# A nanobody against the helical face of an ACT domain

The site on this ACT domain-containing protein from the Telluria group poses a mixed chemical problem. Its helices display leucines beside arginines and a glutamate, so a binder must cover greasy side chains while accommodating the charges around them.

The target: MPIPAPPRYSGSMELHEKIFRLRVERDVATATMETVLAVLRRGGLGLHSLSMAPGRHGVDVHVRVQADAPEPLLLCRLRLCNIIGVLKIRELPSAPDRRT

The starting nanobody (VHH): QVQLVESGGGLVQAGGSLRLSCAASGSTSPFFLMGWYRQAPGKQRDFLAVIDINGNTEYADSVKGRFTISRDNAKNTAYLQMNSLKVEDTAVYYCAAAYPGETTLRYWGQGTQVTVSS

Here is the predicted structure of the unmutated complex.
């Protein structure tokens, strides 16, 4: 059982989402990712997906996170970019393309 | 023991400006995050703005363009410049802060009243 925040009003719930691309230092990737996940857990964020792949200058990590409000996502970006071992962070566009 | 003290609140006419300050006492290390929140009577506390030690900022959509957060790391102080104030900005304004490794804003000030009159 995850340890989430208590449920809120179901009828007013709005899903907010951000996708972060991290570049993580290779030699400390495991410890760095423990810290990344701790930031997400303590911030009450939903982890939708996580992928990692080798890159030229470290490990490329994509993490899609969700929250009931925008504030936790804004704080999350600032906390992630300051983790020792996170070399770079970018927020990827999440707005849908309206064209088919 | 770290304490945050807000100042600069008061009464201002709609359309006016105020600059709030949040000074830390009992700490010589800069905070990683400093932020501003507000709470009007009977309402939930609203997030306004946050700034990290490197000067990166985030704002609530409701105040973008009117409010500006800044900080002075040497003084371990944060500021909130509020322009084009409206009656609905009337609230108690709180400063909050966190050190590196803290996942929540652990330190909170007592608040300063801002009242915007028409």

Every structure here is computed, as is every verdict on whether binding strengthens, weakens or holds; nothing is measured. Residues are numbered sequentially along each chain, without an antibody numbering scheme. Mutations are always in the binder, and each candidate is built on and compared with the working design, the best so far.

## The loops around target R77 and R79

The first candidate carries N56D in CDR2, where the asparagine grazes target R77 and L78. After N56D, the predicted affinity is lower. The complex cannot be placed reliably, so contacts offer no explanation, although an acid near an arginine looks reasonable.

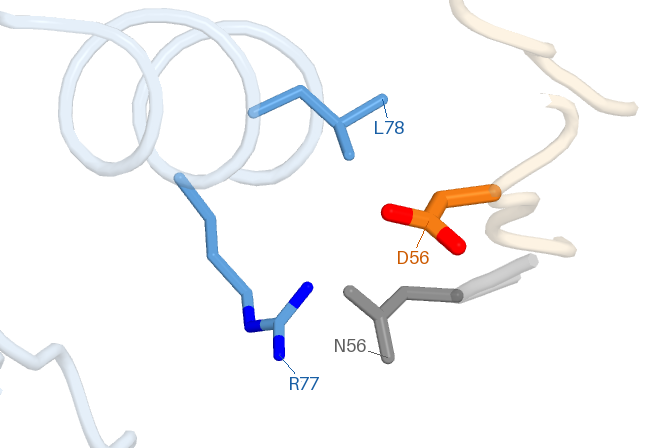
N56D beside target R77 and L78, with the old side chain gray, the new one orange and target residues blue. In every panel, a dashed line is a polar contact in that particular model; the text counts only contacts that most of the models share.

F32S shrinks a CDR1 ring that rests against target R79 and N82. Given this mutation, predicted binding drops. No dependable pose emerges, and the cause stays open.

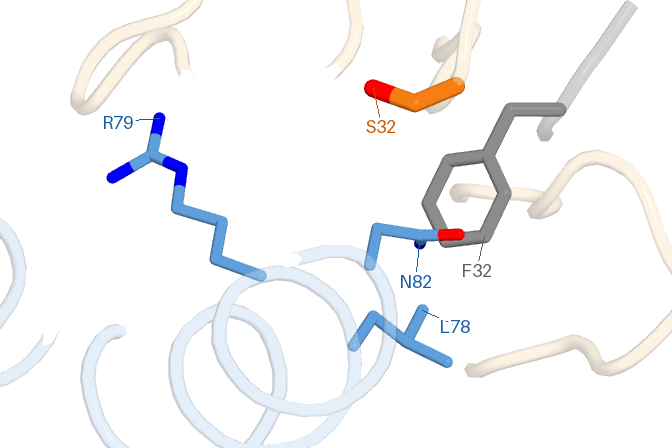
F32S with target L78, R79 and N82.

F32H replaces the same ring, together with T57K at a CDR2 threonine that brushes target R77. The model indicates impaired binding. The pose is uncertain; lysine may be unwelcome near arginine, but the two effects cannot be separated.

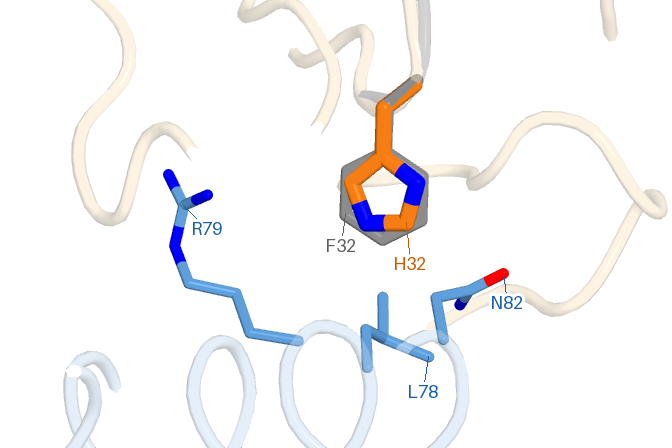
F32H laid onto the earlier pose, with target L78, R79 and N82.

D52F alters a CDR2 aspartate lightly touching target L78, C81 and N82. It comes with T103I in CDR3, where the threonine meets target R42 and makes a backbone hydrogen bond to R79. After both, the predicted affinity is lower. Without a trustworthy structure, neither larger hydrophobe can be singled out, and the starting sequence remains the working design.

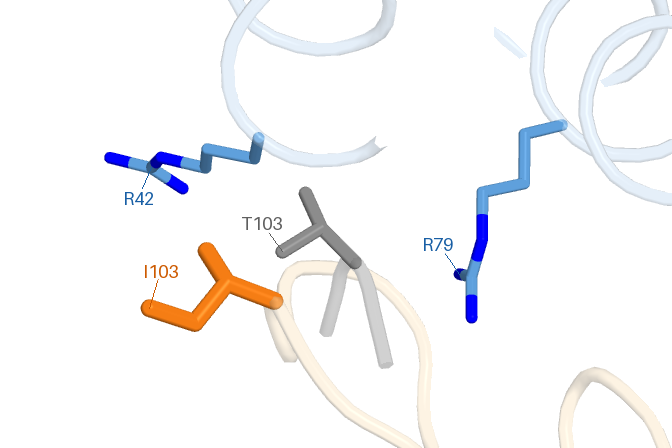
T103I laid onto the earlier pose, with target R42 and R79.

N56D returns at the edge of target R77 and L78, now with G101D at a CDR3 glycine that has no steady contact. Computed binding rises, and both mutations are carried forward. D56 lies against target L78, and D101 just reaches target R42. Binder E58 gains contact with target R77, while binder T57 and P100 gain backbone hydrogen bonds to target R77 and R79, respectively. Since N56D alone fares worse, G101D makes the difference in this background, perhaps by settling the loop or complementing the site's positive charge.

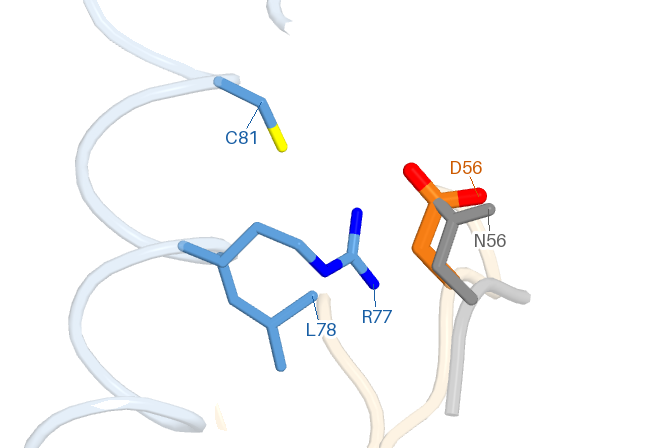
N56D with target R77, L78 and C81.

N54S and T57E change two CDR2 residues: N54 hydrogen-bonds to target N82, and T57 bonds through its backbone to target R77. The model reports greatly impaired binding and no reliable pose. Serine may be too short to reach, or another acid may crowd binder D56 and E58.

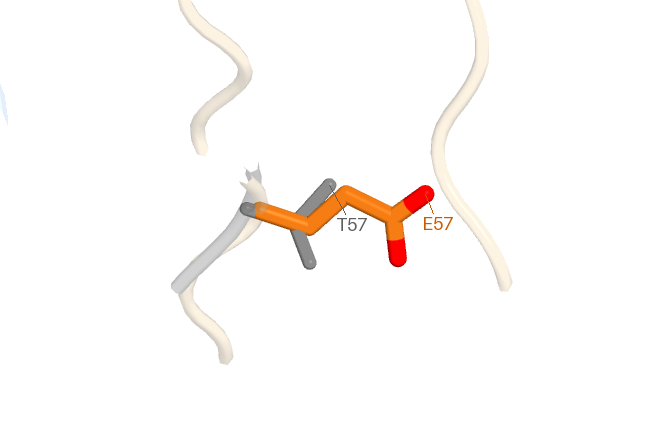
T57E laid onto the earlier pose, with no target residue close enough to draw.

T103P replaces the threonine whose backbone bonds to target R79. After this mutation, the predicted affinity is about the same, and the working design stands. Proline loses that bond but leans against target R42, plausibly an even trade.

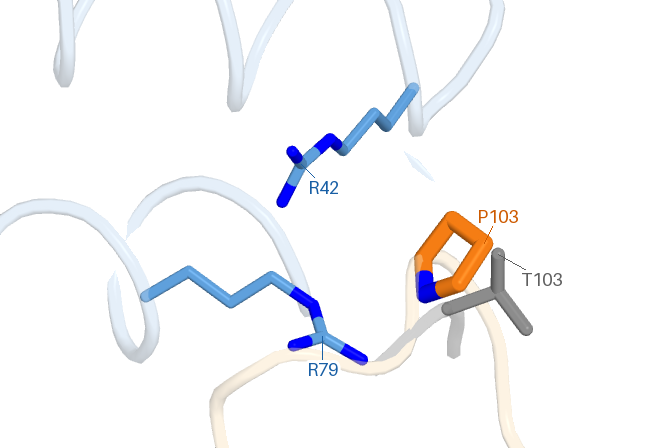
T103P with target R42 and R79.

L33I rearranges a CDR1 leucine that sits against target L78 and R79. Predicted binding drops sharply, and the pose is unresolved. The two residues are isomers, so shape is the likely issue: isoleucine branches closer to the backbone.

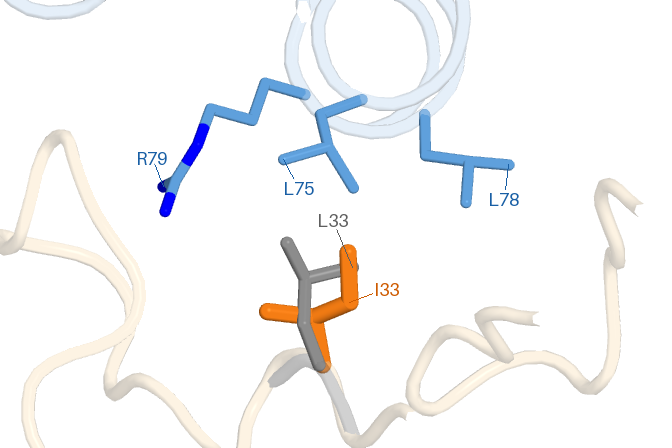
L33I laid onto the earlier pose, with target L75, L78 and R79.

T57F and T103P replace threonines with backbone bonds to target R77 and R79, respectively. The model indicates improved binding, and both join the working design. F57 keeps its backbone bond, and P103 again meets target R42. Proline alone is neutral, which points to T57F in this combination, although no new ring contact explains the gain.

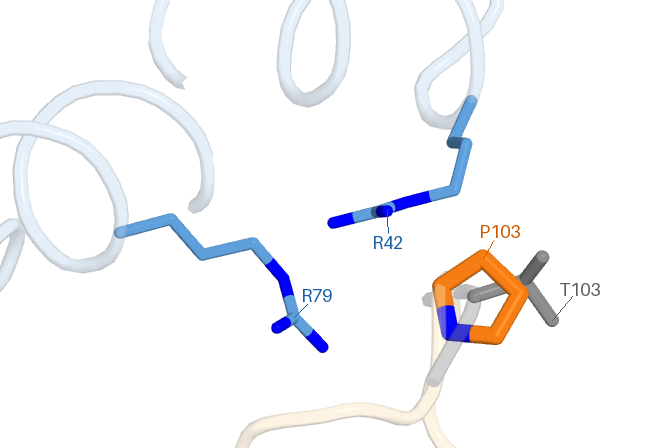
T103P with target R42 and R79.

## The end of CDR2 and the flanks of CDR3

E58Q neutralizes a CDR2 glutamate that lies against target L74 and L78 and forms a salt bridge with R77, though it also sits near the like charge of target E91. After E58Q, the predicted affinity is much lower. Glutamine keeps the leucine contacts but loses the bridge. Binder D56 also loses its own bridge to target R77 and its contact with L78, and binder F57 loses its backbone bond. The charge seems to hold this stretch in place, outweighing any repulsion.

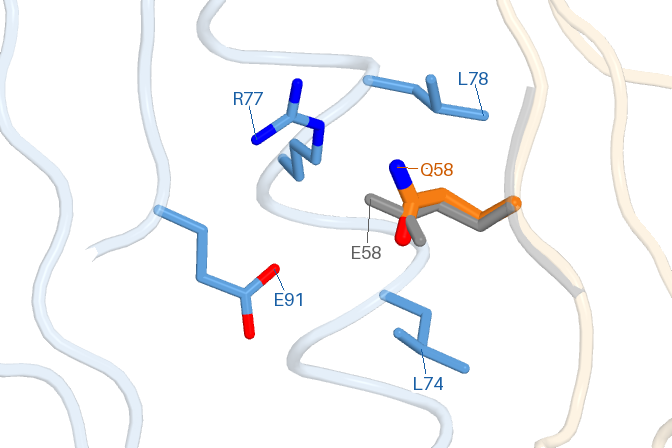
E58Q with target L74, R77, L78 and E91, the old binder laid onto the new pose.

A98L enlarges a CDR3 alanine that skims target R79, while P103S removes the proline against target R42. Given the pair, computed binding falls steeply. No credible pose is found; crowding and a looser loop are both possible causes.

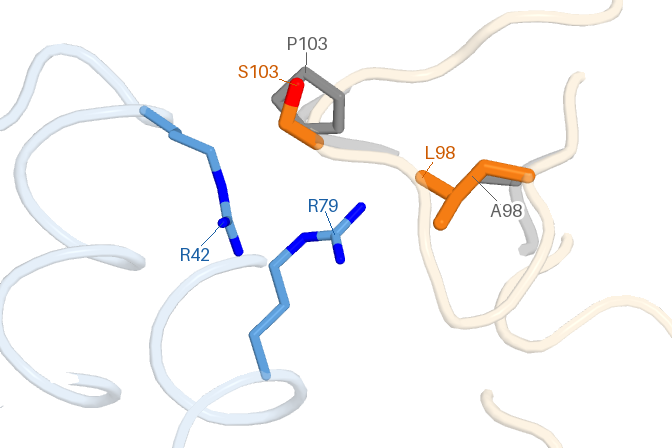
P103S and A98L laid onto the earlier pose, with target R42 and R79.

E58D shortens the glutamate spanning target L74, R77 and L78, and P100Q replaces a CDR3 proline whose backbone bonds to target R79. The model reports greatly impaired binding. Q100 keeps that bond and adds one to the backbone of target N82. D58 retains the salt bridge and the L74 contact but leaves L78, while binder D56 loses its hold on target R77 and L78. Reach may matter as well as charge, although P100Q could share the blame.

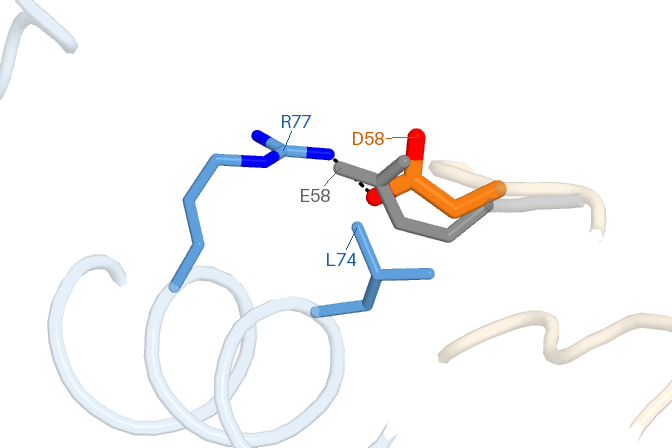
E58D with target L74 and R77, the old binder laid onto the new pose.

F57I changes the residue backbone-bonded to target R77, and Y59T shortens a tyrosine that brushes target L74. After both, the predicted affinity is lower. I57 keeps the bond, T59 has no steady contact, and binder W108 now touches target P6. Binder D52 and N54 lose their hydrogen bonds to target N82, suggesting that the cost is felt elsewhere in CDR2.

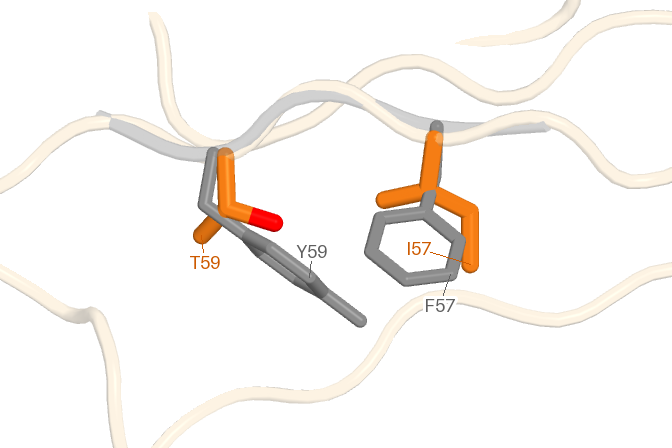
F57I and Y59T, the old binder laid onto the new pose, with no target residue close enough to draw.

F57Y adds a hydroxyl to that backbone-bonded residue, while E58D again shortens the glutamate that bridges to target R77. Predicted binding drops sharply, with no dependable pose. The shorter acid is a recurring suspect, but it is never tested alone. The working design is unchanged.

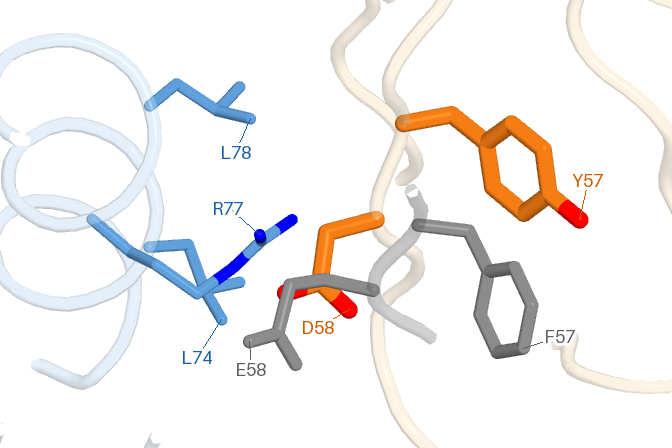
E58D and F57Y with target L74, R77 and L78.

## The surface around target L78 and N82

F32G removes the CDR1 side chain resting on target R79 and N82. The model indicates greatly improved binding, and the mutation is carried forward. G32 only skims target N82, and the pose shifts. Binder L33 gains contact with target R79 and N82, and framework F47 with target L75, while binder Y37 and F47 let go of target E71. Small size alone is a doubtful explanation, since serine fares worse in the starting design. Glycine's backbone freedom, or the mutations already present, may permit the new seating.

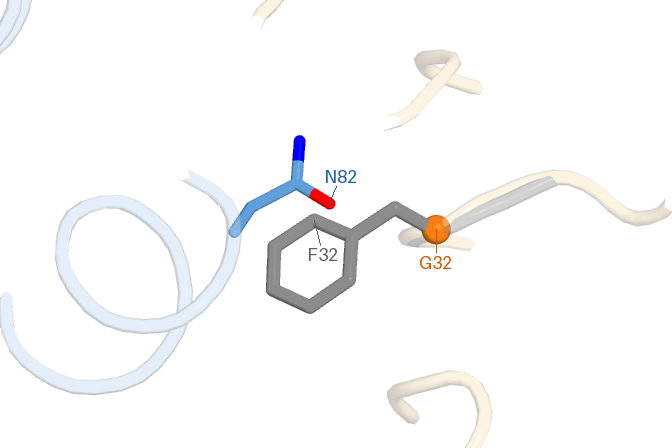
F32G with target N82, the old binder laid onto the new pose.

V50Y enlarges a CDR2 valine that now only grazes target L78. After V50Y, the predicted affinity is much lower. The tyrosine contacts target L75, L78 and R79 and hydrogen-bonds to R79, but binder D56 comes away from L78. The ring may act as a wedge, gaining contacts at the expense of the overall fit.

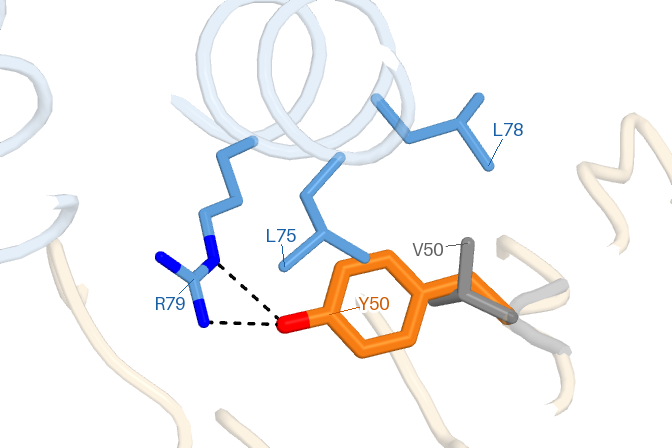
V50Y with target L75, L78 and R79.

E58A truncates the glutamate that bridges to target R77 and rests on L78. Given this mutation, computed binding falls steeply. The pose shifts, alanine just brushes target L74, and binder D56 loses L78. As with the other replacements here, the likely lesson is that both charge and length count.

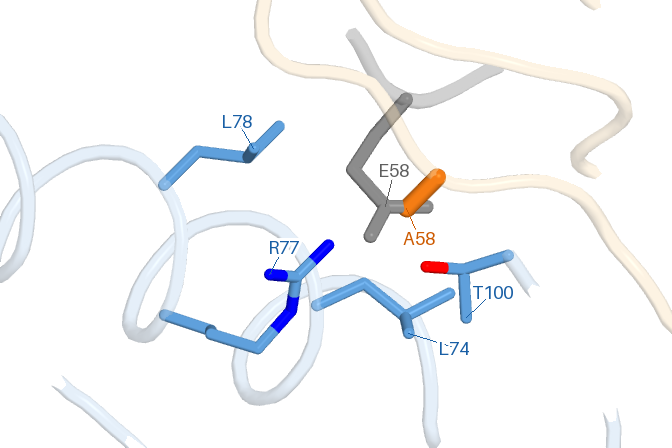
E58A with target L74, R77, L78 and T100.

## The whole interface

The best design carries F32G, N56D, T57F, G101D and T103P. It has a confidently modelled interface and is predicted to bind far better than the start.

Its sequence: QVQLVESGGGLVQAGGSLRLSCAASGSTSPFGLMGWYRQAPGKQRDFLAVIDINGDFEYADSVKGRFTISRDNAKNTAYLQMNSLKVEDTAVYYCAAAYPDEPTLRYWGQGTQVTVSS

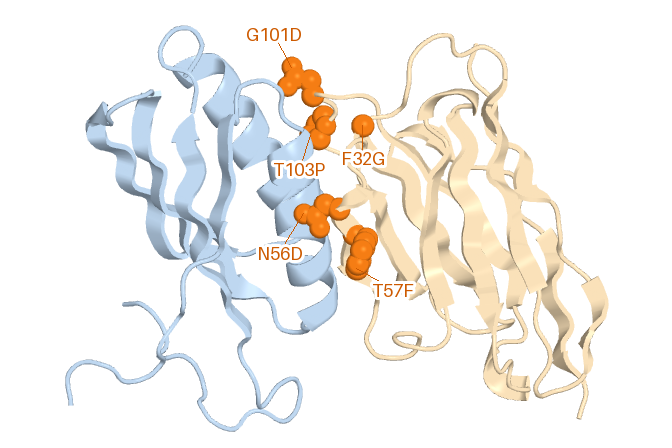
The final complex, with the target pale blue, the binder pale orange and side chains that differ from the start as orange spheres.

The predictions favor a binder that surrounds target L78 and offers acids to R77. Binder L33, D52, D56 and E58 share the leucine, with F47 on neighboring target L75. D56 and E58 also form the salt bridges, and the clearest preferences are a full-length glutamate at 58 and leucine over isoleucine at 33.

In CDR3, the favored arrangement hydrogen-bonds to target N82 through the backbones of Y99, D101 and E102. Binder P100 and D101 meet target I84, P103 covers target A38 and V39 and bonds through its backbone to R79, and T104 rests on target R42.

The models also favor glycine at binder position 32 and phenylalanine at 57, at least alongside the other retained mutations. They argue against neutralizing or shortening E58 and against a bulky ring at 50, however many contacts it appears to add.